Nanobody replacements against a cyclo-malto-dextrinase C-terminal domain

The target was a cyclo-malto-dextrinase C-terminal domain-containing protein from Bacteroidota, possibly just one domain of it: MKHYVLQKGVYVYERYLDNKNILVFMNGTSNDVEINLDRYAESIKNRQSGKDVISGRTVSLDNTLKLSPKEILILE

The starting nanobody, numbered sequentially along the chain, was: QVQLQESGGGLVQPGGSLRLSCAASGTFARLEFMGWYRQAPGKERELVASISPLGFTKYAESVEGRFTISRDNVKNTLYLQMNSLKPEDTAMYYCRDFLRQSWGQGTQVTVSS

Predicted structure:
């Protein structure tokens, strides 16, 4: 499991479960945050999108990822 | 790998309270990213509340201020305290482990006079 702390209150995790990697993005702050995904290229490699387990919606992994306050995205 | 068992549902009058519990068991019975969902008859399952390993919580707008999600990491138990219950809160309530994508069996909550 890889664990990144981008800034105070913003976290990125990678979990491997049953030959799948699951990416977790968590904004624990009270502010909107935009995460540059270049830094996570090894974890994202060859993916253009992920499905959010919580909402069931598809999220783009193109260049950046915007997180609203207290938002958690768990992407498979 | 993880088994989830809900309890604490029942019949309650409008304005009443219930506390739901979700006990996690299994080899990796550790609460991480957890949530409560509910499903009323004829409707899709909807997220009610979620909690992260660091204790950050989020609530559906319809329950904000009335419901509180919490957990006990020693007992590996997730809770949903439901106050000021309304008839529209009537539903089957499910516990979910997001990373393992596991569901509990559900516990029925019925709010009726």
């Amino acid at each position: 499991m890889k664990h990144y702390v981008l800034q105070k209150g913003v976290y990125v995790y990678e979990r491997y479960l049953d030959n799948k990697n699951i990416l977790v993005f968590m904004n624990g702050t009270s502010n909107d945050v935009e995460i540059n995904l270049d830094r996570y290229a090894e974890s994202i490699k060859n993916r253009q999108s992920g499905k959010d387990v919580i909402s069931g919606r598809t999220v783009s992994l193109d260049n950046t990822l915007k997180l609203s306050p207290k938002e958690i995205l768990i992407l498979e | 790998q993880v088994q989830l068992q809900e309890s604490g549902g029942g019949l309650v009058q409008p304005g009443g309270s219930l506390r739901l519990s979700c006990a996690a068991s299994g080899t990796f019975a550790r609460l991480e990213f957890m949530g409560w969902y509910r499903q009323a008859p004829g409707k899709e399952r909807e997220l009610v509340a979620s909690i992260s390993p660091l204790g950050f919580t989020k609530y559906a707008e319809s329950v904000e201020g009335r419901f509180t999600i919490s957990r006990d990491n020693v007992k590996n138990t997730l809770y949903l305290q439901m106050n000021s219950l309304k008839p529209e809160d009537t539903a089957m309530y499910y516990c979910r482990d997001f990373l393992r994508q596991s569901w509990g069996q559900g516990t029925q909550v019925t709010v009726s006079s």

All structures here were modeled, so every effect on binding is a prediction rather than a measurement.

Mutant 1. The replacements were F to I at position 33 in CDR1 and R to K at position 96 in CDR3. F33 had rested on the target's V24, I72 and I74, while R96 hydrogen-bonded to the backbone of target V53. The mutant underperformed the starting design in silico and had no reliable docked position. Isoleucine covers less hydrophobic surface than phenylalanine, and lysine lacks arginine's reach and hydrogen-bonding geometry, so either could have been responsible.

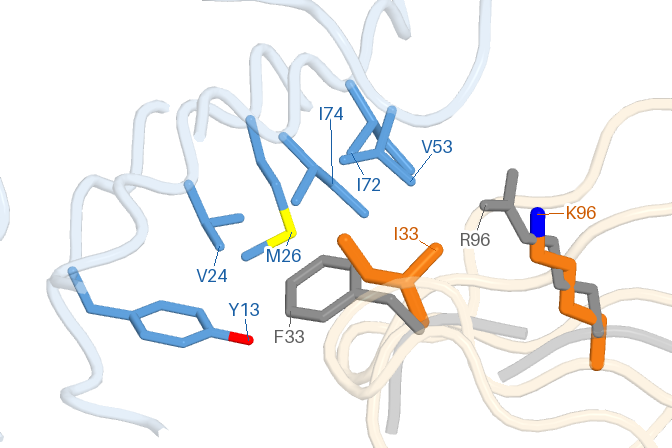
F to I at position 33 and R to K at position 96 near target V24, V53, I72 and I74, with old side chains gray, new ones orange and target residues blue. These views use one predicted model apiece and draw its polar contacts as dashes; some don't hold up in repeat predictions, and the text doesn't count them.

Mutant 2. This combined R to Y at position 96 with L to I at position 99, both in CDR3. R96 had its backbone bond to target V53, and L99 lay against target R15 and I74. The pair was predicted to be harmless but no real gain, and the starting design remained the running best. Y96 only grazed V53, while I99 touched R15 and I22. Binder Y37 and L47 lost their hold on target I54, and binder L54 left target M26. The contacts did not explain why these losses cost so little.

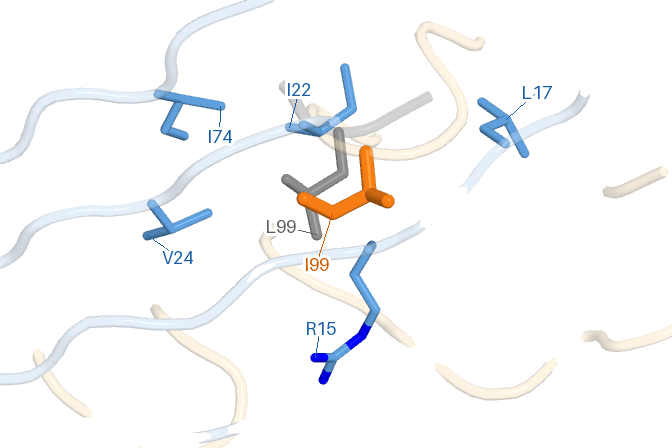
L to I at position 99, with target R15, L17, I22, V24 and I74.

Mutant 3. The changes were S to K at position 52 in CDR2, L to R at position 99 and Q to R at position 101 in CDR3. S52 had brushed target M26 and I72, L99 had contacted R15 and I74, and Q101 had leaned on V53 while hydrogen-bonding to E76. The predicted effect was strongly negative, with no convincing complex. New positive charges beside hydrophobic residues and target R15 were a plausible cause, though no single replacement could be blamed.

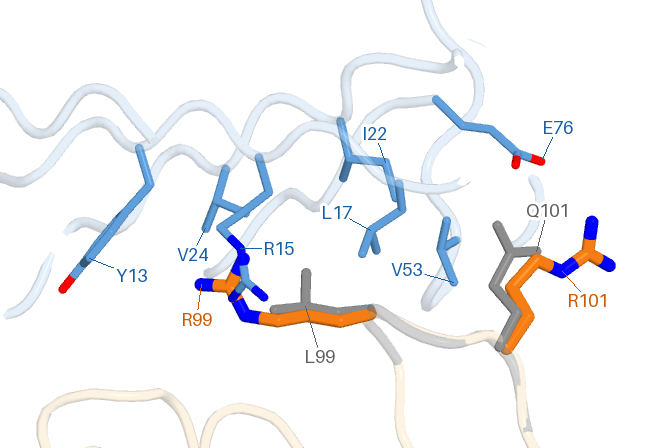
Q to R at position 101 and L to R at position 99, overlaid on the earlier design's pose, with target R15, I22, V53 and E76.

Mutant 4. Here the replacements were F to P at position 56 in CDR2 and L to F at position 99. F56 had covered target M26 and G28, and L99 had sat on R15 and I74. The calculation disfavored the mutant and could not place it with confidence. Proline removes the aromatic face and constrains the backbone, while phenylalanine may have been too bulky for the leucine's site.

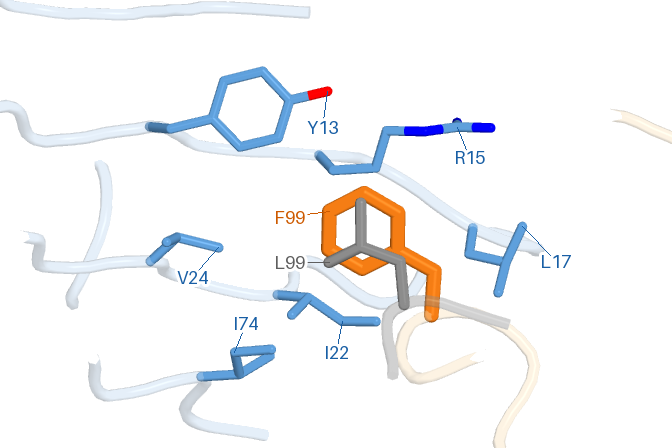
L to F at position 99, with target R15, L17, I22, V24 and I74.

Mutant 5. This paired F to W at position 56 with F to L at position 98 in CDR3. F56 had touched target M26 and G28, and F98 had lain over V53, I54 and I74. The mutant outperformed the running best in silico and took its place, carrying both replacements forward. W56 spread across target Y11, M26, N27, G28 and I72, while L98 kept I54 and I74 but gave up V53. Target M26 also gained binder F33 as a partner and lost binder L54. The larger indole probably suited the surface around G28, where the lack of a side chain lets a flat ring come close, but its contribution was not separated from that of L98.

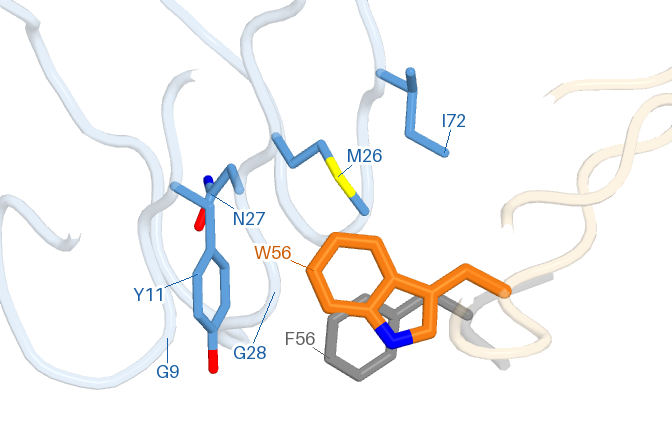
F to W at position 56, with target G9, Y11, M26, N27, G28 and I72.

Mutant 6. The replacements were S to W at position 50 in CDR2, L to D at position 99 and Q to L at position 101. S50 had no consistent partner, L99 had met target R15 and I74, and Q101 had engaged V53 and E76. Together they were predicted to be very harmful, and no dependable pose emerged. Aspartate might have paired with R15, but it also brought a charge up to I74, and leucine could not hydrogen-bond to E76. The tryptophan's role was unknown.

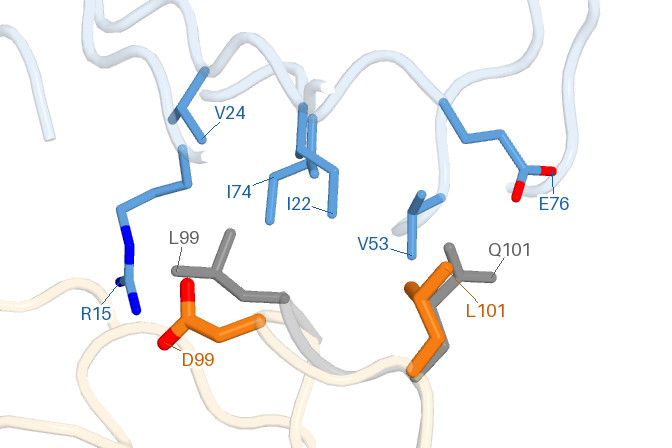
L to D at position 99 and Q to L at position 101, overlaid on the earlier design's pose, with target R15, V53, I74 and E76.

Mutant 7. The only replacement was R to Y at position 96, at the residue bonded to the backbone of target V53. It underperformed badly in silico, leaving the docking uncertain. The same tyrosine had been tolerated in mutant 2, alongside F56, F98 and I99. Arginine's importance therefore seemed to depend on context, perhaps growing once L98 no longer reached V53.

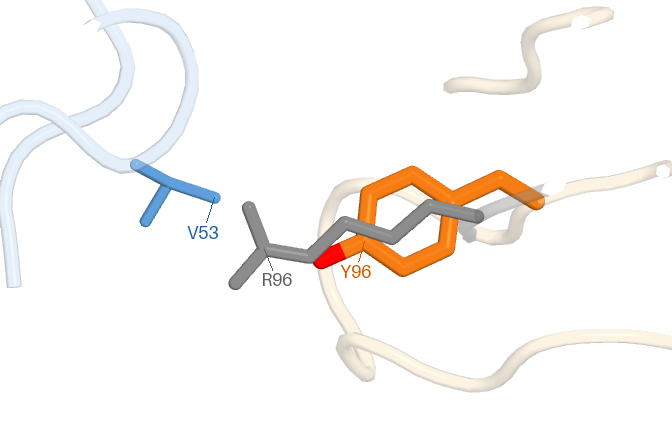
R to Y at position 96, with target V53.

Mutant 8. This combined F to D at position 33 with R to Y at position 100 in CDR3. F33 had been seated on target V24, M26 and I74, and R100 had been near the like charge of target R15. The calculation strongly disfavored the pair and gave no trustworthy complex. Burying a carboxylate against a hydrophobic sheet was the likelier problem, and it could have masked any benefit from relieving the repulsion.

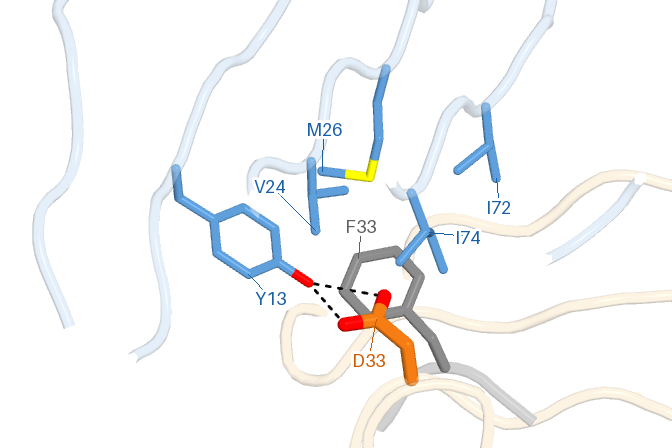
F to D at position 33, with target Y13, V24, M26, I72 and I74.

Mutant 9. A single replacement, R to N at position 96, again altered the residue that hydrogen-bonded to target V53. Its predicted effect was sharply negative, and the nanobody found no well-defined position. Asparagine can donate hydrogen bonds but was probably too short to reach that backbone. With mutant 7, this suggested that the running best relied on the long arginine side chain.

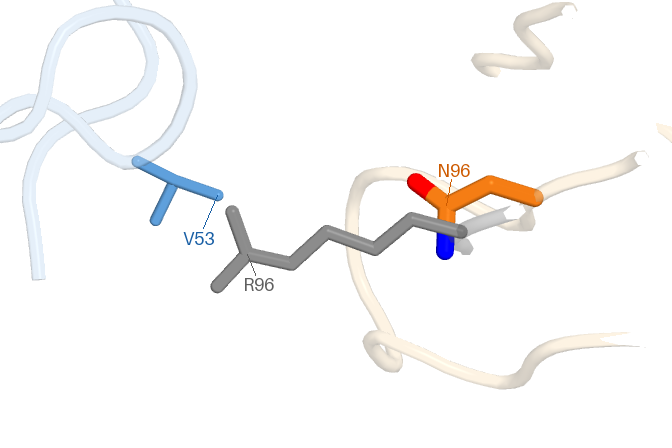
R to N at position 96, with target V53.

Mutant 10. The replacements were W to F at position 56 and Q to K at position 101. W56 had spanned target Y11, M26, N27, G28 and I72, and Q101 had contacted V53 and E76. The mutant fell far short of the running best in silico, without a credible pose. Lysine's potential attraction to E76 did not rescue it. Since the starting design had docked with F56, the smaller ring alone was an incomplete explanation, and losing glutamine may also have mattered.

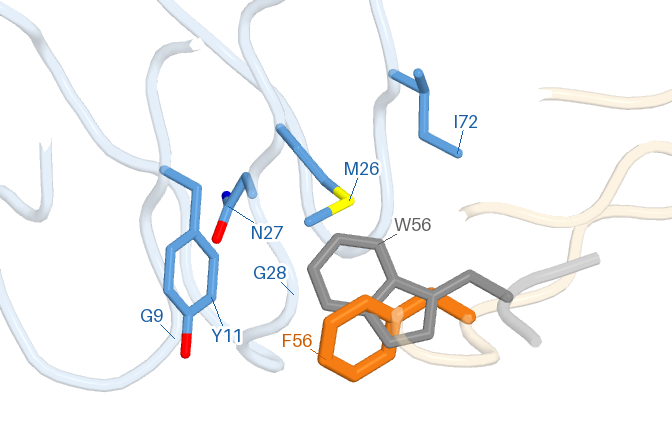
W to F at position 56, with target Y11, M26, N27, G28 and I72.

Mutant 11. The same sites received W to Y at position 56 and Q to F at position 101. W56 had covered the patch around target M26, and Q101 had bonded to E76. This combination was predicted to be severely harmful, and its placement was unresolved. Tyrosine offers less surface than tryptophan, and phenylalanine cannot replace the hydrogen bond, so both were possible causes.

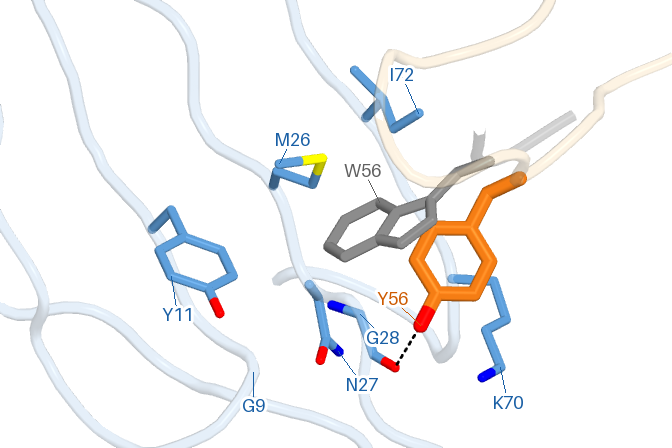
W to Y at position 56, with target Y11, M26, G28, K70 and I72.

Mutant 12. This brought together E to R at position 32 in CDR1, S to L at position 50 and R to I at position 96. E32 had formed a salt bridge with target R15, S50 had no regular contact, and R96 had bonded to V53. The calculation heavily disfavored the mutant, and no reliable complex formed. The charge reversal presumably turned attraction into repulsion, but losing R96 had already been very costly by itself, so the salt bridge's value remained uncertain.

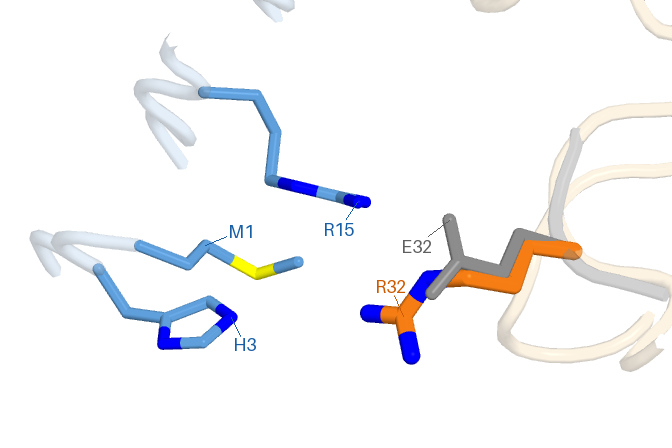
E to R at position 32, overlaid on the earlier design's pose, with target M1, H3 and R15.

Mutant 13. The sole change was S to Y at position 50, where serine had made no lasting contact with the target. It was predicted to be helpful, and the mutant became the running best. Y50 nestled against target I54 and I72 and hydrogen-bonded to the I72 backbone. The ring apparently filled unused space while the hydroxyl found a polar partner. Tryptophan and leucine lack that hydroxyl, but they had appeared here only with other replacements, preventing a fair comparison.

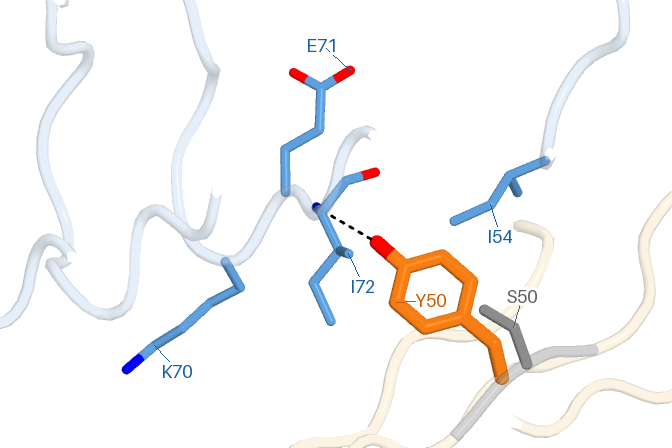
S to Y at position 50, with target I54, K70, E71 and I72.

Mutant 14. The replacements were S to L at position 52 and W to L at position 56. S52 had skimmed target M26 and I72, and W56 had lain across Y11, M26, N27 and G28. The mutant underperformed by a wide margin in silico. L52 made fuller contact with M26 and I72, but L56 retained only M26. Binder F33 also lost target M26, and binder L47 lost target I54. The indole's broad coverage was probably missed, and extra bulk at 52 may have displaced neighboring contacts.

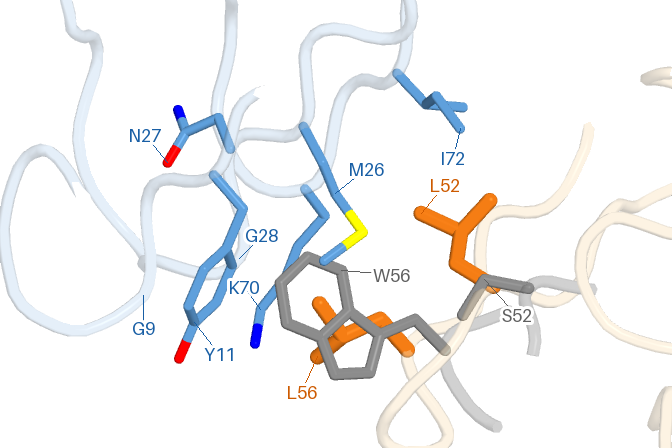
W to L at position 56 and S to L at position 52, with target Y11, M26, N27, G28 and I72.

Mutant 15. This was L to H at position 98, where leucine had rested on target I54 and I74. The predicted effect was neutral, and leucine was kept. H98 held both contacts and added target V53, while binder L54 picked up target Y11. The extra packing may have been offset by the cost of placing a polar ring among hydrophobic side chains.

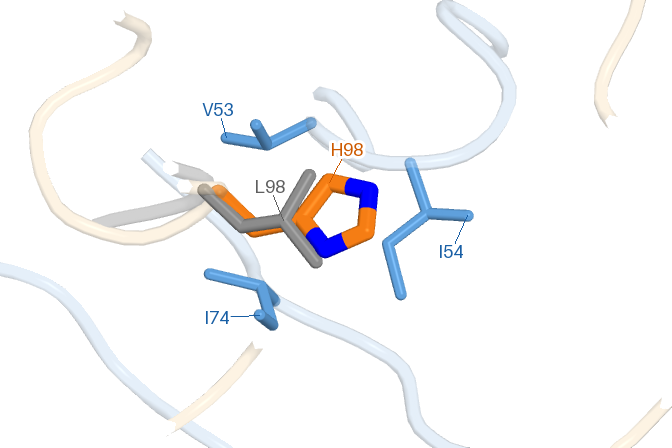
L to H at position 98, with target V53, I54 and I74.

Mutant 16. The replacements, all in CDR2, were S to G at position 52, L to Q at position 54 and T to A at position 57. S52 had lightly touched target M26 and I72, and the other two had no stable partners. The calculation favored the mutant, which became the running best with all three retained. G52, Q54 and A57 merely brushed target I72, Y13 and K70, respectively. The clearer gains were nearby: binder P53 met target M26, W56 reached G9, and K58 met E71, although binder L99 lost target L17. Smaller side chains may have let the loop settle closer, but no replacement could be credited individually.

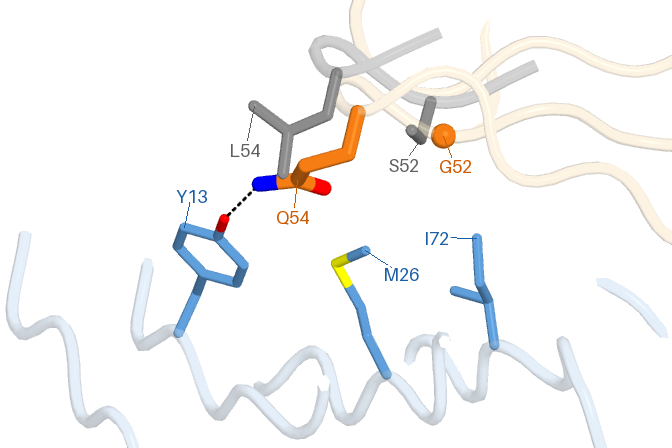
S to G at position 52 and L to Q at position 54, with target Y13, M26 and I72.

Mutant 17. The replacement was S in place of the leucine that had leaned on target I74, that is, L to S at position 99. Its predicted effect was negative, and it was not kept. S99 made only glancing contact with target R15, L17 and I74, and binder P53 lost target M26. Serine was probably too small and polar to cover this hydrophobic spot.

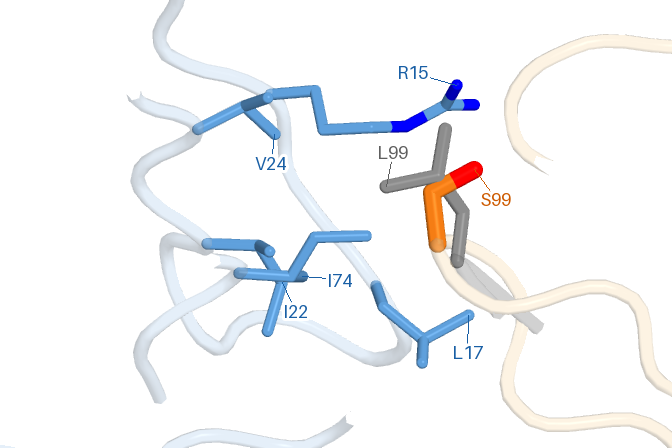
L to S at position 99, with target R15, L17, I22, V24 and I74.

The overall best was mutant 16, with Y50, G52, Q54, W56, A57 and L98 replacing the starting residues. It far outperformed the starting design in silico, although its modeled interface was only moderately confident. Its sequence was: QVQLQESGGGLVQPGGSLRLSCAASGTFARLEFMGWYRQAPGKERELVAYIGPQGWAKYAESVEGRFTISRDNVKNTLYLQMNSLKPEDTAMYYCRDLLRQSWGQGTQVTVSS

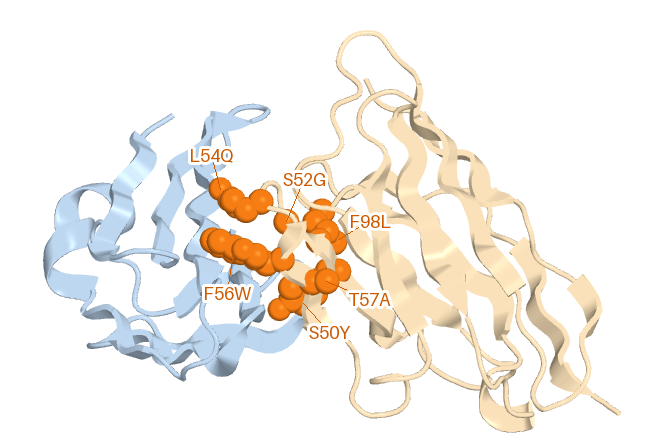
The whole final complex, with the target pale blue, the binder pale orange and side chains that differ from the start as orange spheres.

The predictions favored a binder that covered the target's hydrophobic strand surface and the adjoining V53–I54 loop. Aromatic residues supplied much of that coverage: binder F33 on target Y13, V24, M26, I72 and I74, W56 on G9, Y11, M26 and G28, and Y50 between I54 and I72. Y50 was the only gain traced to a single replacement. Binder L47, L98 and L99 added packing on target I54 and I74, and P53 on M26. Position 98 also accepted histidine, while position 99 seemed to prefer a medium-sized aliphatic side chain.

The favored design surrounded this packing with polar contacts. Binder Y37, Y50, K58 and R96 hydrogen-bonded to the backbone of target I54, I72, P69 and V53, respectively, while E32 paired with target R15 and Q101 with E76. The calculations argued most directly against replacing R96 in the improved background or shrinking L99 to serine. With less certainty, because the replacements came in groups, they also argued against charges at 33 or 99, bulk at 52, smaller residues at 56, charge reversal at 32 and loss of glutamine at 101.